# Reading a minibinder interface on a PaaI family thioesterase

A polar glutamine sits on a target helix, close to a valine and a leucine, in an otherwise greasy patch. It belongs to the site studied here, on a PaaI family thioesterase from Myxococcia. Every structure and outcome below is a computed prediction, untested by experiment.

Target sequence: MTASKKYAIEPLFGEPASIDLVDHIPHCRYLDIEMVSAWPCEATAKVPYREELVGDPSRGVVFGGVITTLIDQTCGVATLCSLEELAAIATIDLRIDYLRAAEPGLDLVCRAECYKLTKHVAFLRAVAFDRSIDDPFASTVGTFMIGANPTEQPLKKLAEERIRAAGRK

Starting binder: GSSFPPFFSTDTFVRQLARLVESYRKAKAEEDEDPEEAERLMRRIISLLQFYVDNFGPEALEELFDRALS

Predicted complex (target, then binder):
């Protein structure tokens, strides 16, 4: 029997409705970022179009902060999708090449992939698009810091006690 | 704070913890044959709990356990 890699969020793969970015990320409720998919080492998310996303009503140009936030969140999810053990992550760097303006009136979609994982750093690439992934309006490479795995005795003891107590019922 | 905002809802963490605990119980019952699996699963549980505490605070752990182990 060949052992396969086990991902920390494996139960959530293929179930994007189980991933909700709104409860504890207040700025995301203004963007309504929705998960489209999450798979090993990759994630796709979107921002449904709304008039409030436009920075200059006369030109119809989407706020750059909307695009940056979508990309950062999608890359963060892709990073978590690559880990065998959940850990705190933080953006080290995102380099975004804006290839053209996003077309107003269309949903904004980002697909991110973690293409290399070391102990302390995840390497991401992503594209943002409106109509087709083959014609992105932004292309990104980035890096995320991966926190140390916790080994705290208090959390281990707490978990063991609660698991044992629940099992006696 | 400086920590990355959680991208999963609390419901998501409840579901993940419940699955990890179920797998851990099965691995623990077979620990003599494969002790490494039970240890690996416990480390994943601890990592999830630490991640949860970092993003939602330690006071939220009791509700997480209550929902996941009910």
């Amino acid at each position: 029997m060949t052992a396969s890699k086990k991902y920390a969020i494996e139960p959530l793969f293929g179930e994007p409705a189980s991933i909700d970015l709104v409860d504890h990320i207040p700025h995301c409720r203004y963007l309504d970022i929705e998960m489209v998919s999450a798979w090993p080492c990759e994630a796709t998310a979107k921002v449904p179009y709304r008039e409030e996303l436009v920075g200059d009503p006369s030109r119809g140009v989407v706020f750059g902060g909307v695009i940056t936030t979508l990309i950062d969140q999608t890359c963060g999810v892709a990073t978590l999708c690559s880990l065998e053990e959940l850990a705190a992550i933080a953006t080290i760097d995102l380099r975004i090449d804006y290839l053209r303006a996003a077309e107003p009136g269309l949903d904004l979609v980002c697909r991110a992939e973690c293409y290399k994982l070391t102990k302390h750093v995840a390497f991401l690439r992503a594209v943002a698009f409106d109509r087709s992934i083959d014609d992105p309006f932004a292309s990104t490479v980035g890096t995320f810091m991966i926190g140390a795995n916790p080994t705290e005795q208090p959390l281990k003891k707490l978990a063991e006690e609660r698991i044992r107590a629940a099992g006696r019922k | 704070g400086s920590s990355f905002p959680p991208f999963f809802s609390t419901d998501t963490f409840v579901r993940q913890l419940a699955r990890l605990v179920e797998s851990y119980r099965k691995a623990k019952a077979e620990e003599d044959e494969d002790p490494e699996e039970a240890e690996r699963l416990m480390r994943r549980i601890i990592s999830l709990l630490q991640f949860y505490v970092d993003n939602f605070g330690p006071e939220a752990l009791e509700e997480l356990f209550d929902r996941a182990l009910s």

The binder has 70 residues, forming an N-terminal loop and three helices. Each trial mutates the template, meaning the best design so far, and is compared with it. Mutated positions always belong to the binder, and target residues are identified as such.

## Trial 1

Would you keep or drop S to I at position 9?

Prediction: Drop it; binding suffers. Loop residue S9 makes a backbone hydrogen bond with target D20. Isoleucine retains the backbone groups, but its branched bulk may sit badly beside that acid. The variant has no reliable pose to confirm this.

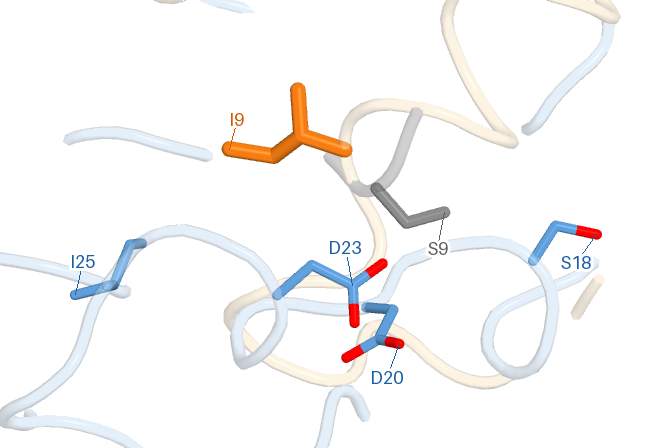
S to I at position 9, overlaid on the template's pose near target S18 and D20, with the old side chain gray, the new one orange and target residues blue. Each close-up shows one of several predicted models, with close polar atoms joined by dashes; the text goes by what most predictions agree on, which may be fewer bonds.

## Trial 2

How does a variant with F to H at position 4, R to H at 15, V to D at 21 and I to M at 46 compare with the template?

Prediction: It falls far short, and its placement is uncertain. In the template, F4 lies against target Q73, G76 and I89, V21 against target I163, and I46 against target K156; R15 only grazes the target. Making positions 4 and 21 more polar plausibly spoils hydrophobic packing, though no mutation is isolated.

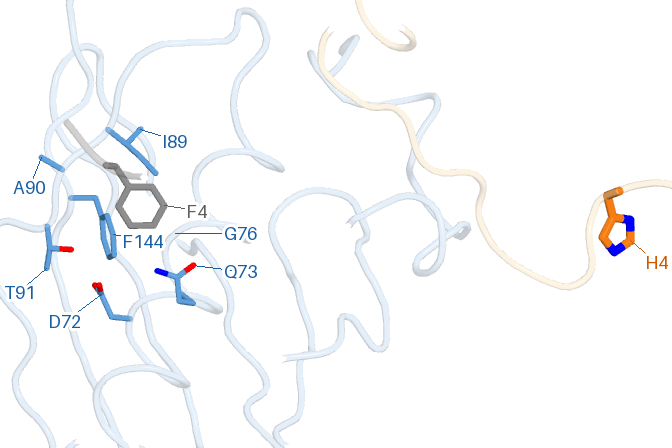
F to H at position 4, overlaid on the template's pose near target Q73, G76 and I89.

## Trial 3

What do L to M at position 48 and L to A at 49 do to affinity?

Prediction: They reduce it. On helix 2, L48 rests on target L86, while L49 brushes target L155 and A159. A more flexible methionine and a smaller alanine may weaken this packing or the binder's own core; no dependable pose emerges.

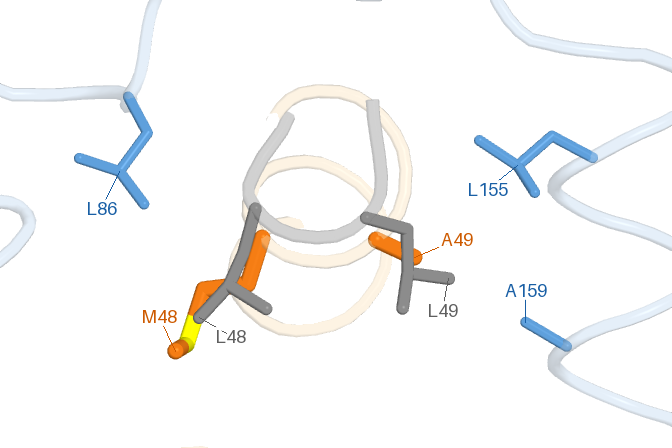
L to M at position 48 and L to A at 49, with target L86, L155 and A159.

## Trial 4

What happens to the interaction with R to Q at position 19 and S to T at 47?

Prediction: It loosens. Binder R19 leans on target P11, and S47 fits against target E85. Glutamine shortens the reach and threonine adds a branch, but with the pose unresolved, either could be responsible.

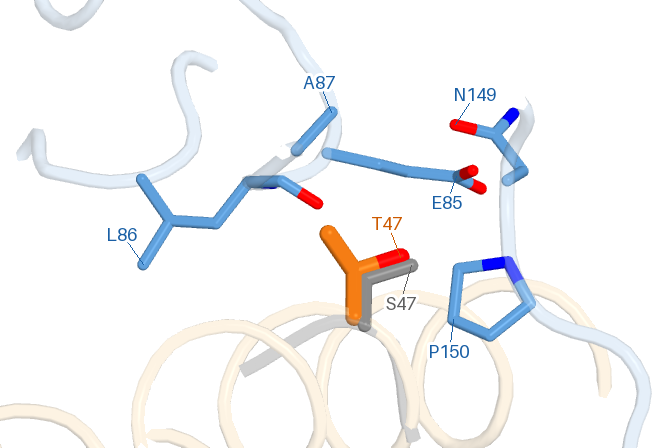
S to T at position 47, overlaid on the template's pose near target E85 and L86.

## Trial 5

How do R to M at position 25 and S to W at 47 affect the bound state?

Prediction: It is destabilised, with no clear pose. Binder R25 touches target I163 and hydrogen bonds to its backbone, a bond methionine's side chain cannot donate. Tryptophan may also be too bulky beside target E85.

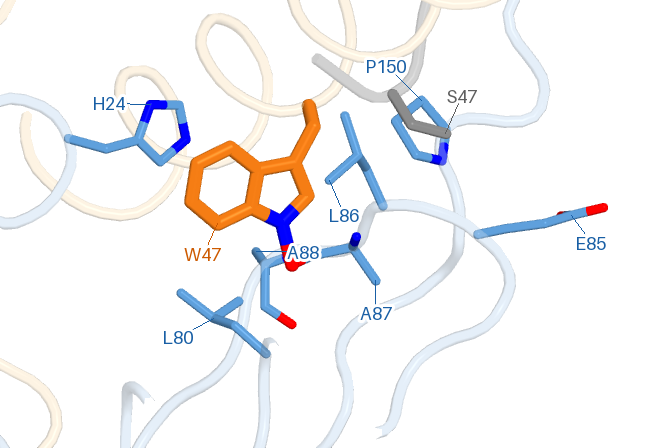
S to W at position 47, with target E85, L86 and P150.

## Trial 6

Would you keep or drop E to D at position 62 with F to N at 65?

Prediction: Drop them; binding suffers badly. On helix 3, F65 covers target L158, A159 and R162, whereas E62 hardly reaches that arginine. Losing the ring is the likelier cause, although the mutations come together and the variant cannot be placed reliably.

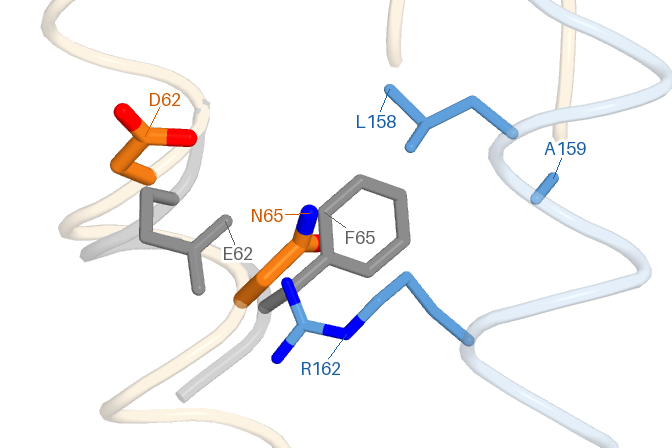
F to N at position 65 and E to D at 62, overlaid on the template's pose near target L158, A159 and R162.

## Trial 7

How does R to Q at position 19 with M to I at 42 compare with the template?

Prediction: It falls short, without a settled pose. Binder M42 lies along target K156, which a shorter, branched isoleucine may reach less well. Glutamine at 19 again replaces the arginine beside target P11; recurring in weaker variants makes it a suspect, without proving anything.

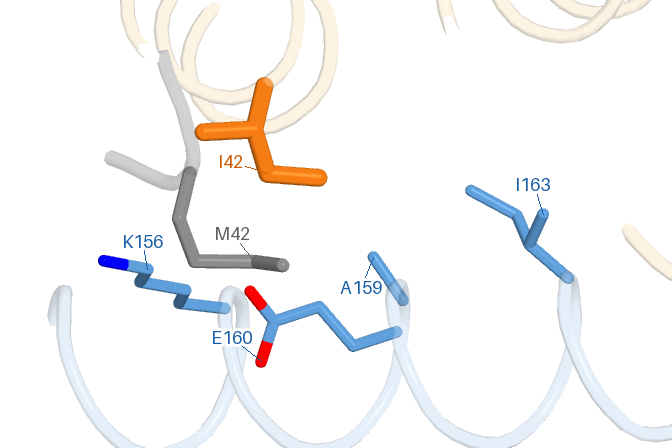
M to I at position 42, with target K156, A159 and E160.

## Trial 8

What do F to Q at position 4, R to E at 44, L to H at 49 and F to W at 51 do to affinity?

Prediction: They reduce it sharply, leaving the pose uncertain. The F4 ring disappears, and R44, which hydrogen bonds to the backbone of target E84, reverses charge. Position 49 turns polar, while the ring meeting target L80, L86 and A87 from position 51 grows. Any of these could contribute.

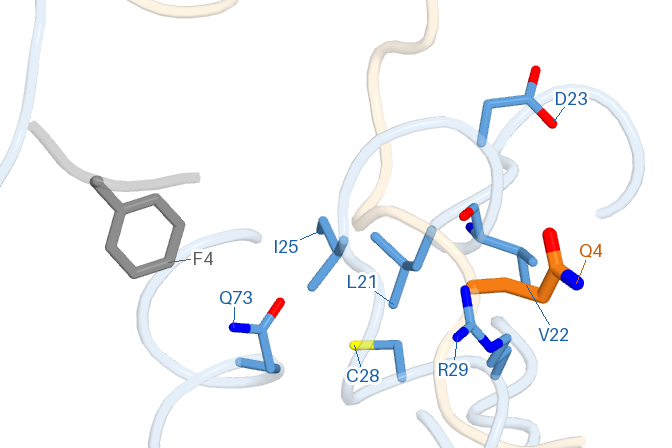
F to Q at position 4, overlaid on the template's pose near target V22, I25 and Q73.

## Trial 9

What happens to the interaction with P to G at position 6 and F to Y at 7?

Prediction: It tightens greatly, and this variant becomes the template. Binder F7 rested on target V77; tyrosine also reaches target I19, I33, M35 and Q73, and hydrogen bonds to the glutamine. A ring with a polar tip suits this mixed surface. Glycine makes only light contact but may free the loop to settle, so the credit cannot be divided. Binder F4 also gains target F144.

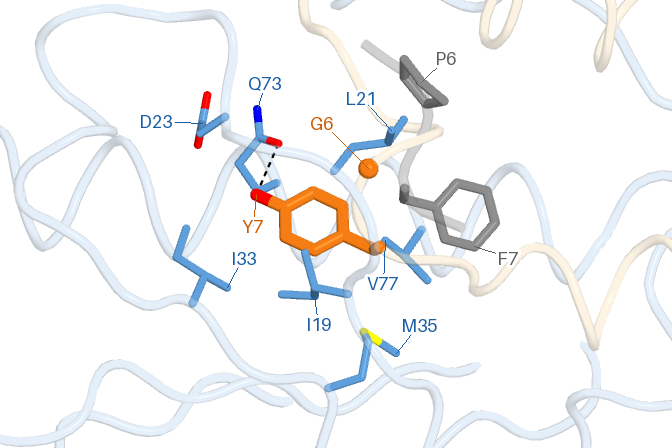
F to Y at position 7 and P to G at 6, with target I19, I33, M35, Q73 and V77.

## Trial 10

How does D to S at position 11 affect the bound state?

Prediction: It is destabilised. Neither residue holds a lasting target contact, yet binder F8 loses target L80, and binder R15 loses target P11 and a salt bridge to target E15. The aspartate may act indirectly, organising the start of helix 1.

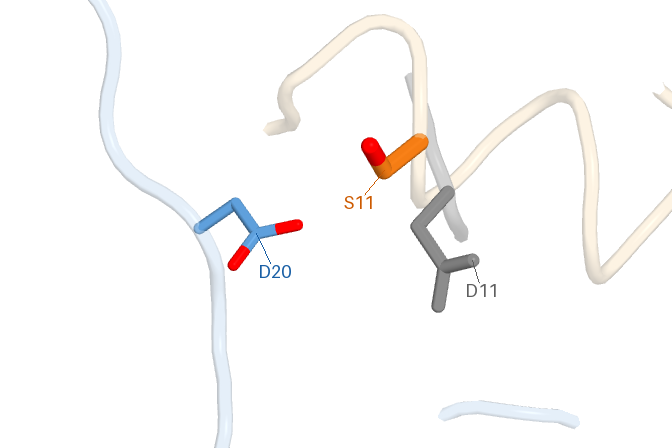
D to S at position 11, with target D20.

## Trial 11

Would you keep or drop R to Q at position 44?

Prediction: Drop it; binding suffers severely. Binder R44 lies against target K6 and hydrogen bonds to the backbones of target Y7 and E84. Shorter, neutral glutamine may fail to span these loops in this template's arrangement, and no trustworthy pose is found.

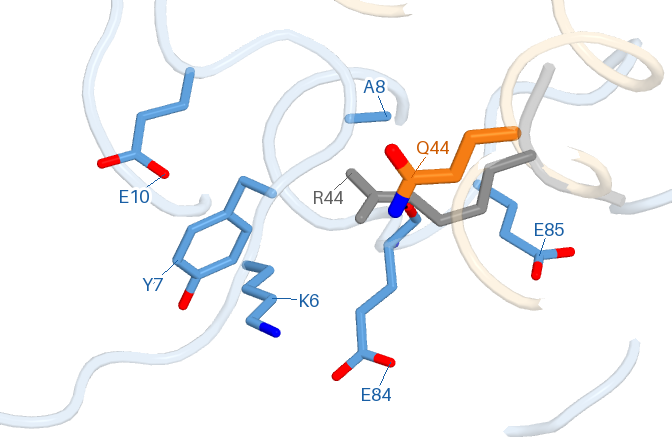
R to Q at position 44, with target K6, Y7 and E84.

## Trial 12

How does F to M at position 4 with S to D at 47 compare with the template?

Prediction: It falls far short, and its placement is unclear. Binder F4 nestles among target Q73, G76, L80, I89 and F144, where methionine may fit less well. Binder S47 hydrogen bonds to the backbone of target L86; aspartate there would bring negative charge beside target E85.

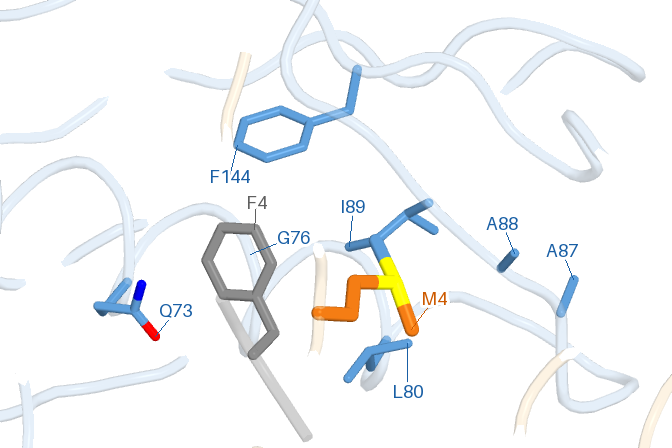
F to M at position 4, with target Q73, G76, L80, I89 and F144.

## Trial 13

What do T to M at position 10, Q to L at 16, R to L at 25 and R to Q at 44 do to affinity?

Prediction: They raise it, and all are carried into the new template. Position 16 trades hydrogen bonds to the target backbone for hydrophobic packing on target I9, P11 and L12. Binder L25 keeps target I163 without arginine's hydrogen bond, while position 10 still has no steady partner.

The pose shifts: binder Y7 gains target G76, L80 and a backbone hydrogen bond with target V22, as binder F4 leaves target Q73 and G76. Binder Q44 bonds to the backbones of target K6, Y7 and E84. The same mutation was strongly unfavorable alone, so its effect appears to depend on its companions.

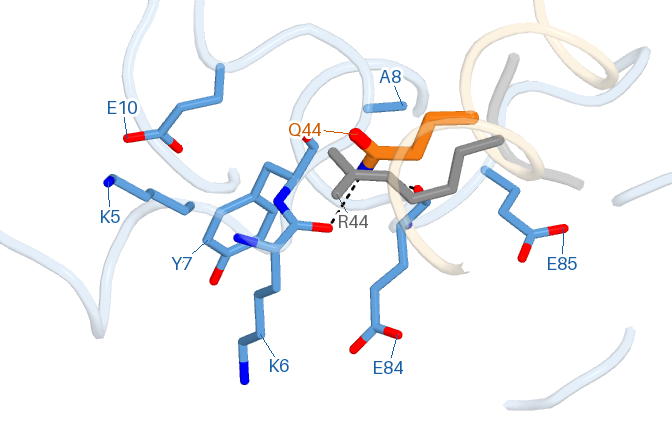
R to Q at position 44, with target K6, Y7 and E84.

## Trial 14

What happens to the interaction with P to M at position 5, F to M at 8, L to Y at 49 and L to T at 69?

Prediction: It loosens greatly. Binder F8 sat against target I9, I19, L21 and L80; methionine only skims that area. Threonine at 69 keeps target A166 but loses target R162 and I163. Position 5 loses a faint contact, and Y49 gains a firmer one with target A159. Thinner packing at 8 and 69 plausibly outweighs that gain.

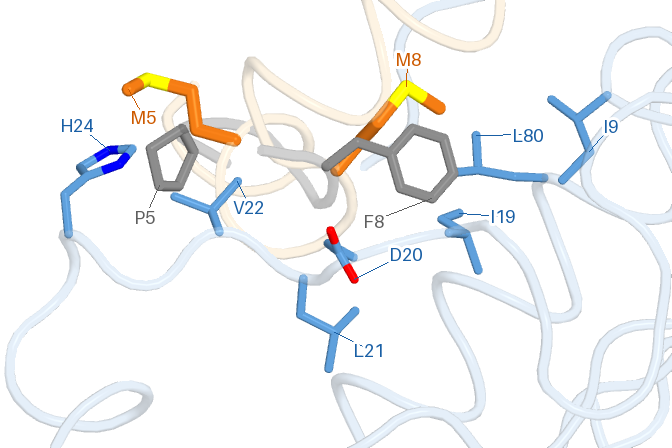
F to M at position 8 and P to M at 5, with target I9, I19, L21, H24 and L80.

## Trial 15

How do F to E at position 51 and L to H at 69 affect the bound state?

Prediction: It is strongly destabilised. Glutamate hydrogen bonds to the backbone of target A88 but abandons the ring's contacts with target L80, L86 and A87. Histidine, like threonine before it, retains only target A166. Polar groups seem poor substitutes on these hydrophobic surfaces.

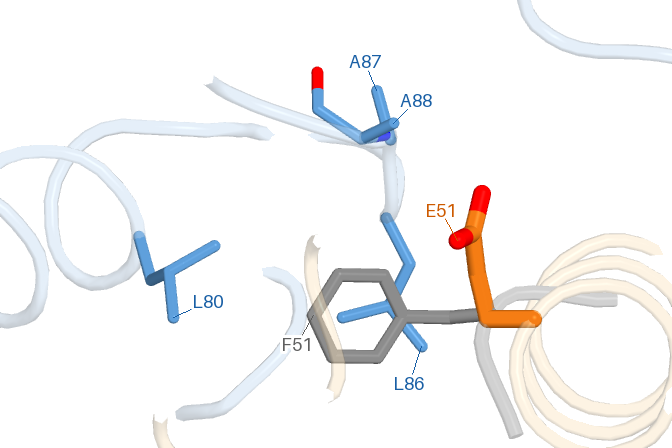
F to E at position 51, with target L80, L86, A87 and A88.

## Trial 16

Would you keep or drop Y to F at position 7 with L to F at 48?

Prediction: Drop them; binding suffers heavily. Position 7 keeps its backbone bond with target V22 but loses its packing on target Q73, G76, V77, L80 and I89. Position 48 still meets target L86. The hydroxyl may help seat the ring, although the bulkier F48 could also disturb the fit.

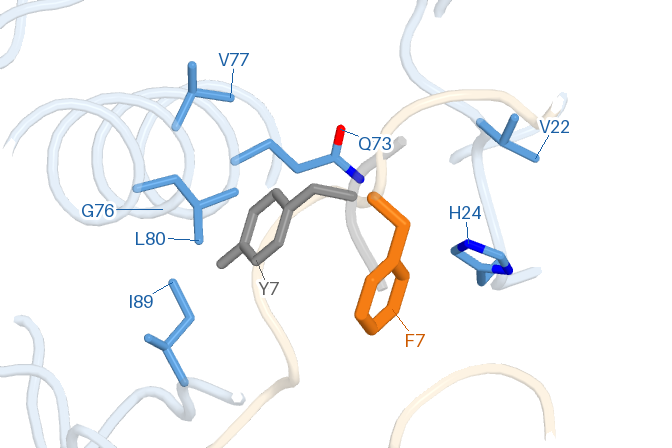
Y to F at position 7, with target V22, Q73, G76, V77, L80 and I89.

## Trial 17

How does S to K at position 23 compare with the template?

Prediction: It outperforms the template and is kept. On helix 1, serine had no lasting target contact. Lysine forms a salt bridge with target E10 and rests against target P11, suggesting that both its charge and its length help.

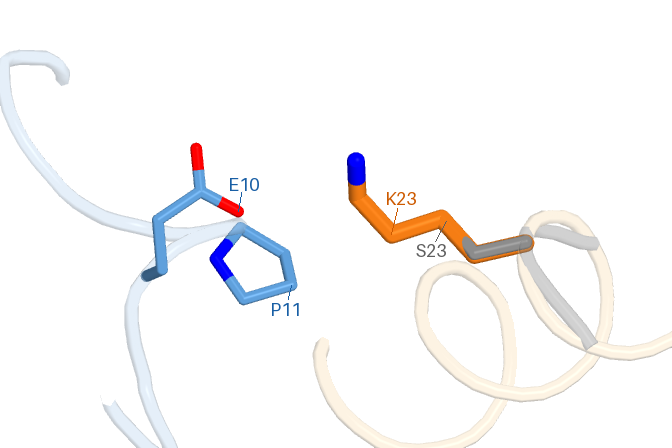
S to K at position 23, with target E10 and P11.

## The resulting design

The variant from trial 17 is the best overall, combining the mutations of trials 9, 13 and 17. It is predicted to bind far better than the start, with a confidently modelled interface.

Final binder: GSSFPGYFSMDTFVRLLARLVEKYLKAKAEEDEDPEEAERLMRQIISLLQFYVDNFGPEALEELFDRALS

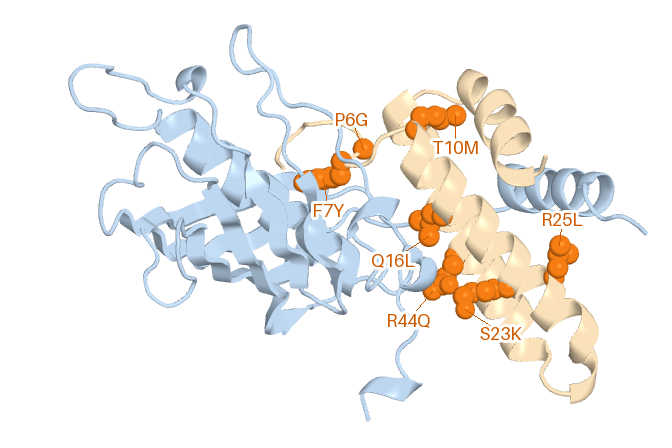
The final complex, with the target pale blue, the binder pale orange and side chains that differ from the start as orange spheres.

## What this target wants from a binder

The predictions favor an aromatic N-terminal loop: binder Y7 against target Q73, G76, L80 and I89, F8 against target I9, I19, L21 and L80, and F4 beside target V22 and H24. Glycine at 6 accompanies the tyrosine, and small, polar S9 suits target D20.

On helix 1, they favor L16 against target I9, P11 and L12, and K23 opposite target E10, with D11 apparently in support. Helix 2 offers F51 to target L80 and L86, small S47 beside target E85, and a hydrogen bond donor at 44, where glutamine is favored only in company. Hydrophobic V21, L25, F65 and L69 cover the target helix from L158 to A166.

The predictions argue against replacing the rings at 4, 8, 51 and 65, making position 69 polar, or adding bulk or negative charge at 47. These cautions rest on combined mutations, so they are less certain than the individually tested preferences for S9, D11 and K23.